Biochemist: A tryptophan between a glycine and a proline marks this loop-rich site on the Obg domain of the GTPase Obg from Rhodospirillum rubrum.

The target is: MKFLDQAKIFVKSGDGGNGCVAFRREKNIEFGGPDGGHGGRGADVIVEAVPNLNTLIDFRYQQHFKAARGRDGSGDNRTGKSGEATIIKVPVGTQIFEDDRKTLIADLSRPGQRVRLAKGGDGGFGNAHYKSSTNQAPRRADPGWPGQEIWVWLRLKLI

The starting minibinder, 70 residues long, is: QLSNEELLEEIKELVRKYVKRPDTFRKYLKLVESAQEMIDDGESDEVVFKLLEKFLNYVLEEFKFEKKNQ

Computed backbone of the complex, before any changes:
Amino acid sequence: MKFLDQAKIFVKSGDGGNGCVAFRREKNIEFGGPDGGHGGRGADVIVEAVPNLNTLIDFRYQQHFKAARGRDGSGDNRTGKSGEATIIKVPVGTQIFEDDRKTLIADLSRPGQRVRLAKGGDGGFGNAHYKSSTNQAPRRADPGWPGQEIWVWLRLKLI
Amino acid sequence: QLSNEELLEEIKELVRKYVKRPDTFRKYLKLVESAQEMIDDGESDEVVFKLLEKFLNYVLEEFKFEKKNQ
């Protein structure tokens, strides 16, 4: 049986979705008011300790974890769907270090313990957000905000 | 105390210095353009500042990643 007690992995949380530029369709009005919704939030990358794993061997075969982006906003003030978190399962007793192998990020010592390793990016604001007294029909929307990318070391305590 | 225009210039410099991921850099450039348009259009200082504060927080995370992942 192969046993692995250290692994290096790359994680990327999801980018937020873009805000939308949209306008309501109204009878006998050349331009309806702005109704572009926000982008959804990008997905987090979460590490969870589980009791049914006892080695890091799977990380020899999968070393890159990229979480889903948030979906773009749409008209009718509809916010895009947020990305569903990516869960990376590790053995109970796994420590997470920065790429330097020295700076501890988390020590997952209990079953079900979680840490958010990378935060998803926020969705961009749609044009409805930018309506103001000086700009009643804005044509600006934000792109989604970026997620995070990090390299980390996983270390399984041998005791 | 920095004005919003001064803060945006500082953010632009940080983006140029620390954001190395090409797709991320392009997203930040679009956000810079959006923020500049808000300032030019006379958006309230509070609305602009909230966007710039969020922007700064995101760019500082790029600095952390660049510093630790080199």

Structural biologist: That tryptophan is the target's W145. Everything we say about structures and binding rests on computational prediction, not measurement. Each variant mutates the binder and is compared with the reference, the best design so far.

Biochemist: Take K30F with F55L. Binder K30 grazes target P143, and binder F55 lies against W145. Do these mutations reduce the predicted affinity?

Structural biologist: No, it rises greatly, and this becomes the reference. F30 packs against P143, while L55 keeps the W145 contact. An aromatic ring plausibly suits proline better than lysine does, though either mutation could be responsible.

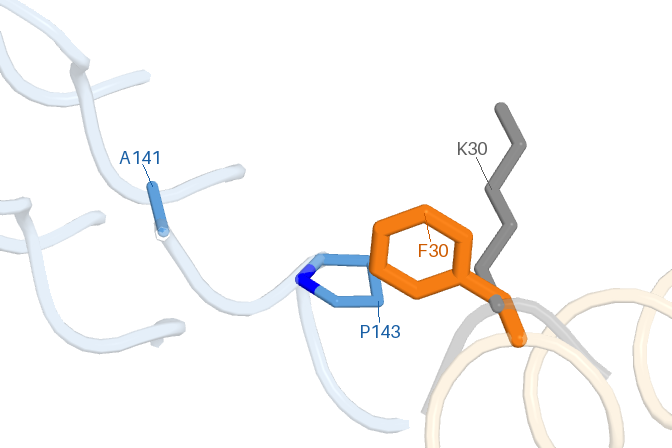
K30F beside target A141 and P143, with the old side chain gray, the new one orange and target residues blue. Here and below, any dashes link polar atoms that lie close in one sampled model; only those that persist from model to model count as bonds in the text.

Biochemist: L31 rests on target D142, P143 and W145, while S34 brushes R140. Do L31N and S34H weaken the modelled interaction?

Structural biologist: Yes, severely. No reliable bound arrangement emerges. Asparagine probably serves that largely nonpolar patch poorly.

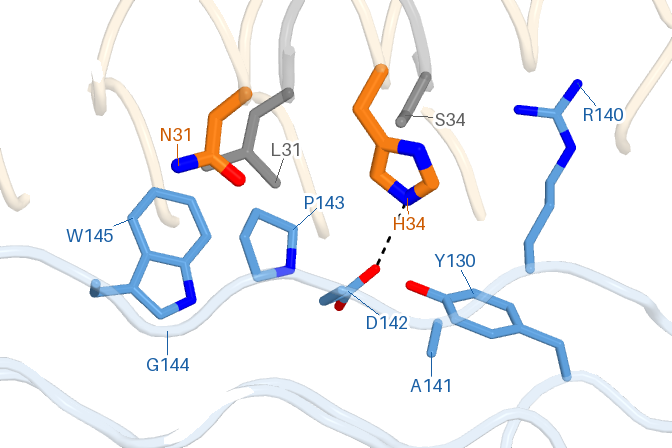
L31N and S34H with target R140, D142, P143 and W145.

Biochemist: Y28 touches target W145 and P146, and N69 hydrogen-bonds to the W151 backbone. Would Y28L with N69Q tighten or loosen the predicted grip?

Structural biologist: Loosen it greatly, leaving the binder's placement uncertain. Leucine lacks the flat ring, and glutamine may be too long for that hydrogen bond.

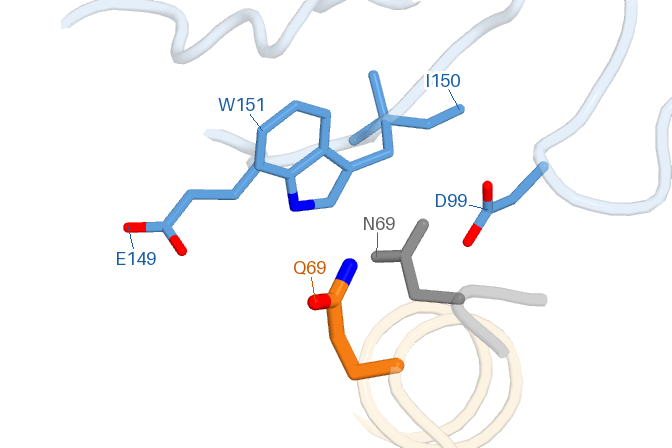
N69Q near target I150 and W151.

Biochemist: R21 salt-bridges to target E149 and hydrogen-bonds to the G147 backbone, though it lies near the positive K12. E37 skims R140. Where does R21L with E37A stand in predicted binding?

Structural biologist: Far behind the reference, with no convincing complex. Leucine can make neither of arginine's polar bonds, which I suspect matters more than losing E37's marginal contact.

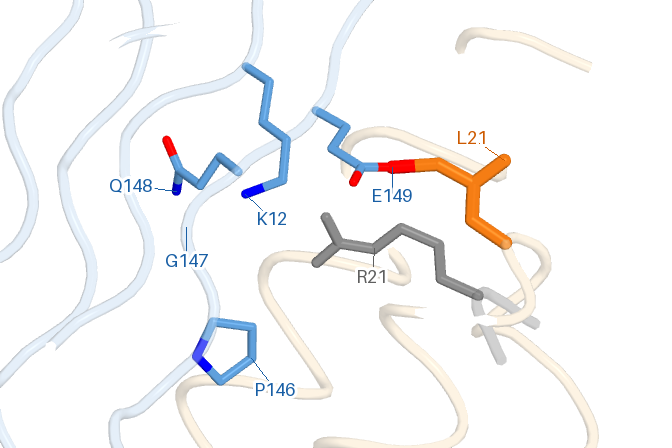
R21L near target K12, G147 and E149.

Biochemist: K27 forms a salt bridge with target D15, and L55 meets W145. Is K27M with L55H expected to favour binding or disfavour it?

Structural biologist: Strongly disfavour it. The binder finds no dependable position. Losing a charge pair and putting a polar ring against tryptophan could both hurt.

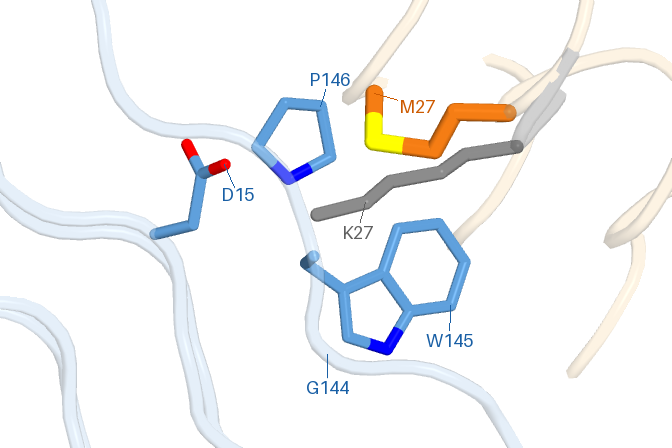
K27M overlaid on the earlier design's pose, near target D15 and W145.

Biochemist: Now S34H with E62H. S34 only just reaches target R140, and E62 has no lasting contact. Does predicted affinity fall?

Structural biologist: No, it increases, giving a new reference. H34 packs against R140 and P143 and hydrogen-bonds to D142, while H62 grazes E149. Elsewhere, binder T24 trades its P146 contact for a hydrogen bond to E149, and R21 loses its bond to G147. Histidine's fit may explain the gain, and it suggests L31N drove the earlier loss.

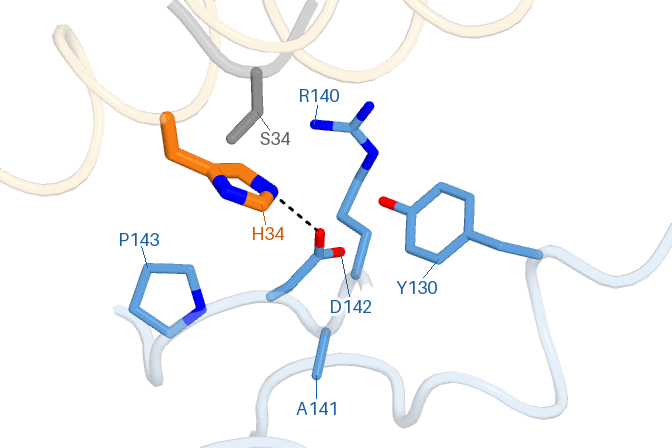
S34H with target R140, D142 and P143.

Biochemist: L51 and K54 both lean on target W145, and K54 salt-bridges to D122. Do L51G and K54R weaken the computed interaction?

Structural biologist: Yes, considerably. R54 keeps the bridge and the tryptophan contact, but G51 hardly reaches W145, and binder Y58 slips off P146. Glycine is the likelier cause, since it removes packing and tends to destabilize helices.

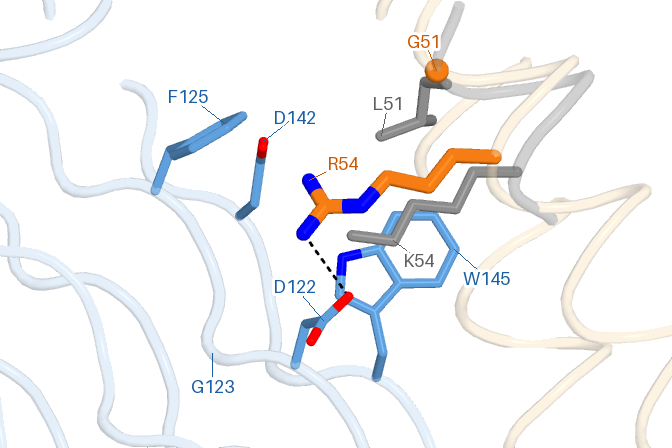
L51G and K54R with target D122 and W145.

Biochemist: H34 has that hydrogen bond to target D142, and M38 touches Y130 and R140. Would H34F with M38L tighten or loosen the modelled hold?

Structural biologist: Loosen it. F34 lies along A141, D142 and P143 but cannot form the hydrogen bond, and L38 retains only R140. Either loss could account for the decline.

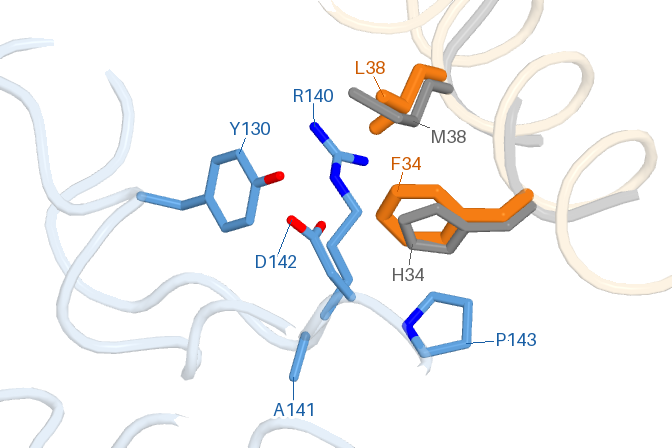
H34F and M38L with target Y130, R140, D142 and P143.

Biochemist: L55 sits against target W145, and F65 against Q148 and I150. How does L55P with F65L compare in predicted binding?

Structural biologist: It falls far behind, without a trustworthy docking arrangement. Proline probably disrupts the binder's third helix, so we learn little about L65.

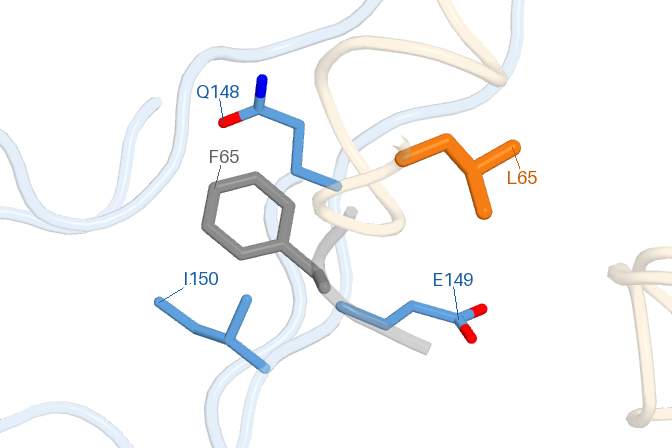
F65L overlaid on the earlier design's pose, near target Q148 and I150.

Biochemist: Y28 now rests on target P146, and L55 still on W145. Do Y28I and L55V favour binding in the prediction?

Structural biologist: They disfavour it heavily, and the complex is unresolved. Both are nonpolar, but beta-branched side chains suit helices less well and may not reach far enough.

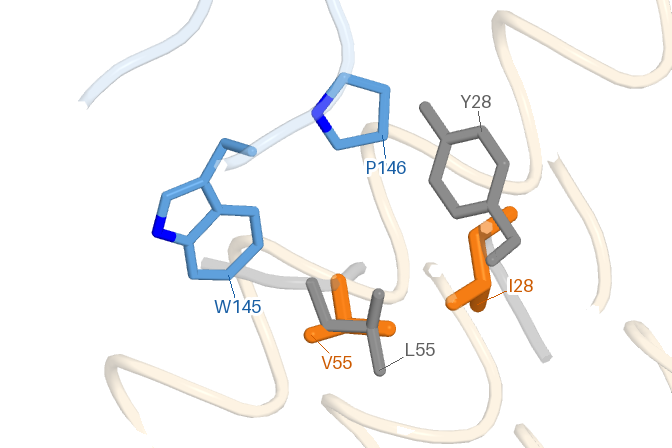
Y28I and L55V with target W145 and P146.

Biochemist: Y58 hydrogen-bonds to target D122, side chain and backbone, and packs against W145 and P146. N69 touches W151. Do Y58K and N69T lower the expected affinity?

Structural biologist: Yes, sharply. K58 touches W145 and bonds to the P146 backbone, and binder E61 picks up Q148, but the D122 bonds vanish and T69 makes no stable contact. Tyrosine's combination of ring and hydroxyl seems hard to replace.

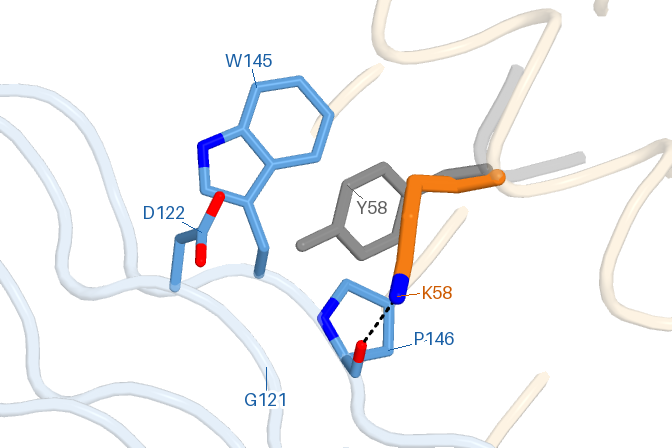
Y58K with target D122, W145 and P146.

Biochemist: T24 hydrogen-bonds to target E149, and K27 lies against D15. Do T24N and K27W weaken the predicted interaction?

Structural biologist: Yes, drastically, with no credible binding mode. Tryptophan puts uncharged bulk beside an aspartate, which may be the trouble.

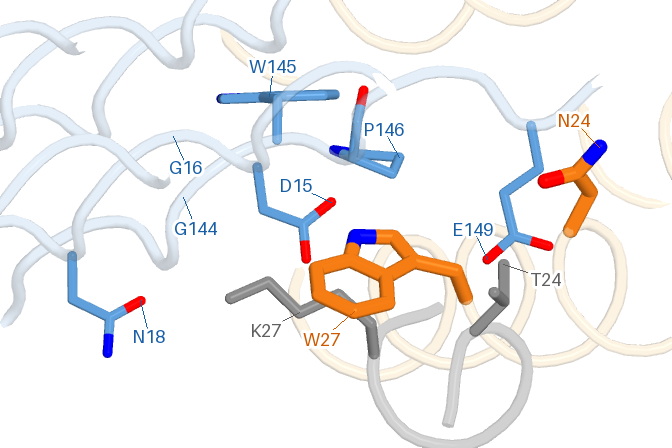
T24N and K27W with target D15, W145 and E149.

Biochemist: F65 contacts target Q148 and I150, and K68 salt-bridges to E98. Would F65Y with K68Y tighten or loosen the computed grip?

Structural biologist: Neither, likely, so the reference stays. Y65 packs against E98 and I150, while Y68 has no persistent partner. The salt bridge may be dispensable, or Y65 may compensate.

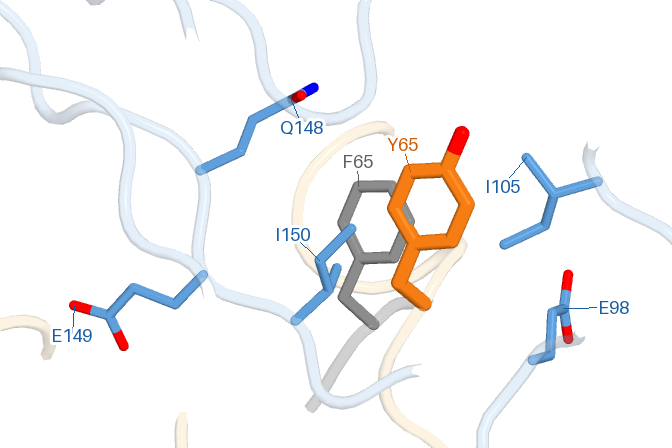
F65Y with target E98, Q148 and I150.

Biochemist: Y28E and K68E alter the contacts with target P146 and E98, respectively. Where does that variant stand in predicted binding?

Structural biologist: Far behind the reference, with no settled placement. E68 could repel E98, and every variant lacking the ring at binder position 28 has fared badly, although always with a second mutation.

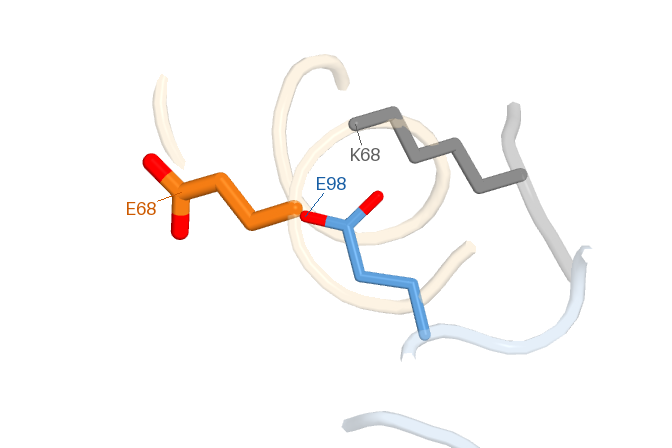
K68E overlaid on the earlier design's pose, beside target E98.

Biochemist: Y58 bridges target D122, W145 and P146, while E61 brushes Q148. Is Y58D with E61R predicted to favour binding?

Structural biologist: It strongly disfavours it, and the binder cannot be placed reliably. Aspartate presumably sacrifices the ring's packing while bringing negative charge toward D122.

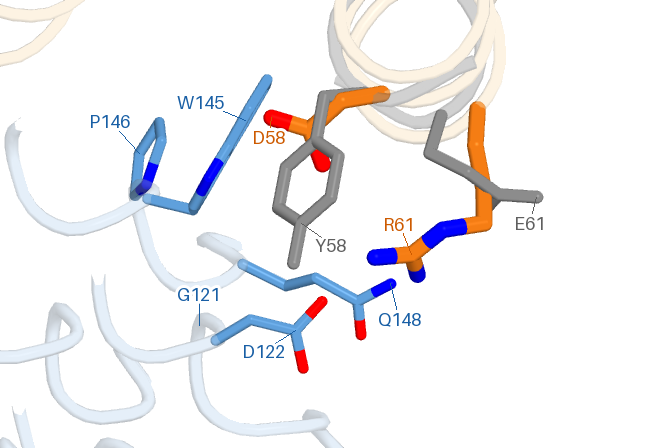
Y58D and E61R overlaid on the earlier design's pose, near target D122, W145 and Q148.

Biochemist: L51 touches target W145, and F65 touches Q148 and I150. Do L51F and F65Q reduce the modelled affinity?

Structural biologist: No, it improves, and this is the new reference. F51 reaches D142 as well as W145. Q65 keeps Q148 and hydrogen-bonds to the E149 backbone. Broader packing and a bond to the target's strand could each contribute.

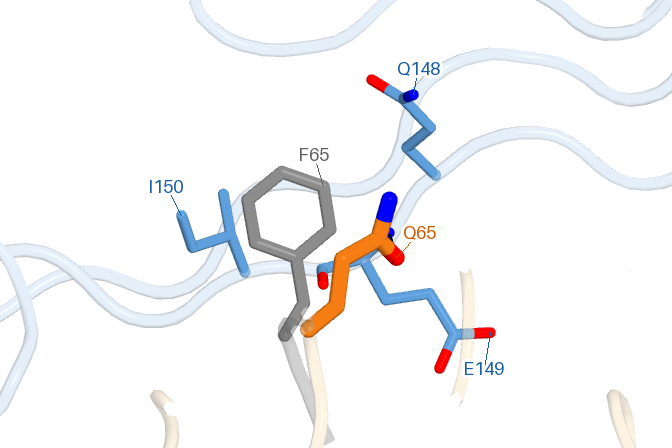
F65Q with target Q148, E149 and I150.

Biochemist: T24 packs against and hydrogen-bonds to target E149, whereas F63 has no regular target contact. Do T24N and F63A weaken the predicted interaction?

Structural biologist: No, it tightens, and both are kept. N24 preserves the hydrogen bond, and A63 stays clear of the target. Like-charge encounters disappear between binder R21 and target K66, and binder E66 and target E149, though one appears between binder K27 and target K12. The contacts don't clearly explain the gain, but it points to K27W as the earlier problem.

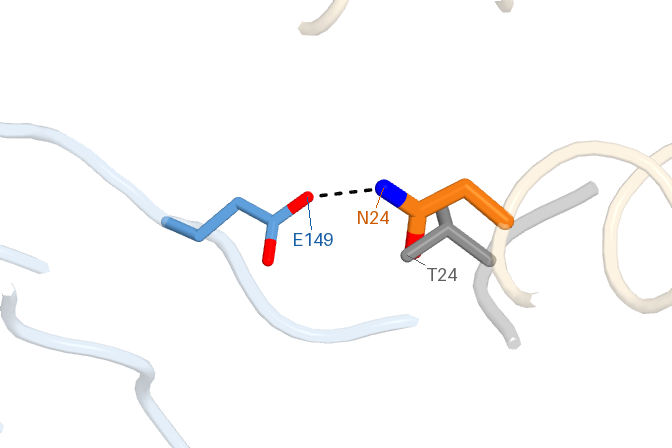
T24N beside target E149.

Biochemist: Which design is best overall?

Structural biologist: That last one, carrying T24N, K30F, S34H, L51F, F55L, E62H, F63A and F65Q. It is predicted to bind far better than the start, with a confidently modelled interface.

Its sequence is: QLSNEELLEEIKELVRKYVKRPDNFRKYLFLVEHAQEMIDDGESDEVVFKFLEKLLNYVLEHAKQEKKNQ

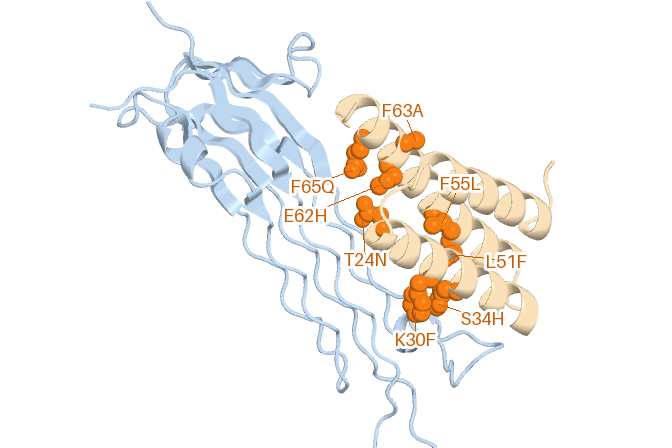
The final complex, with the target pale blue, the binder pale orange and side chains differing from the start as orange spheres.

Biochemist: What does this target want from a binder?

Structural biologist: The predictions favour substantial nonpolar side chains around target P143, W145 and P146: aromatics at binder positions 28, 30 and 51, leucines at 31 and 55, and tyrosine at 58, which also hydrogen-bonds to D122.

Around that core, they favour matched polar partners. Binder H34 bonds to target D142, K27 pairs with D15, K54 with D122, and R21 and N24 with E149. Binder D41 and E43 meet target R140, while Q65 and N69 bond to the target's backbone.

They argue against glycine or proline in the contacting helices, small or polar replacements in the core, losing the lysine beside D15, and acids facing the target's acids. Since the mutations come in pairs, each individual preference remains an inference.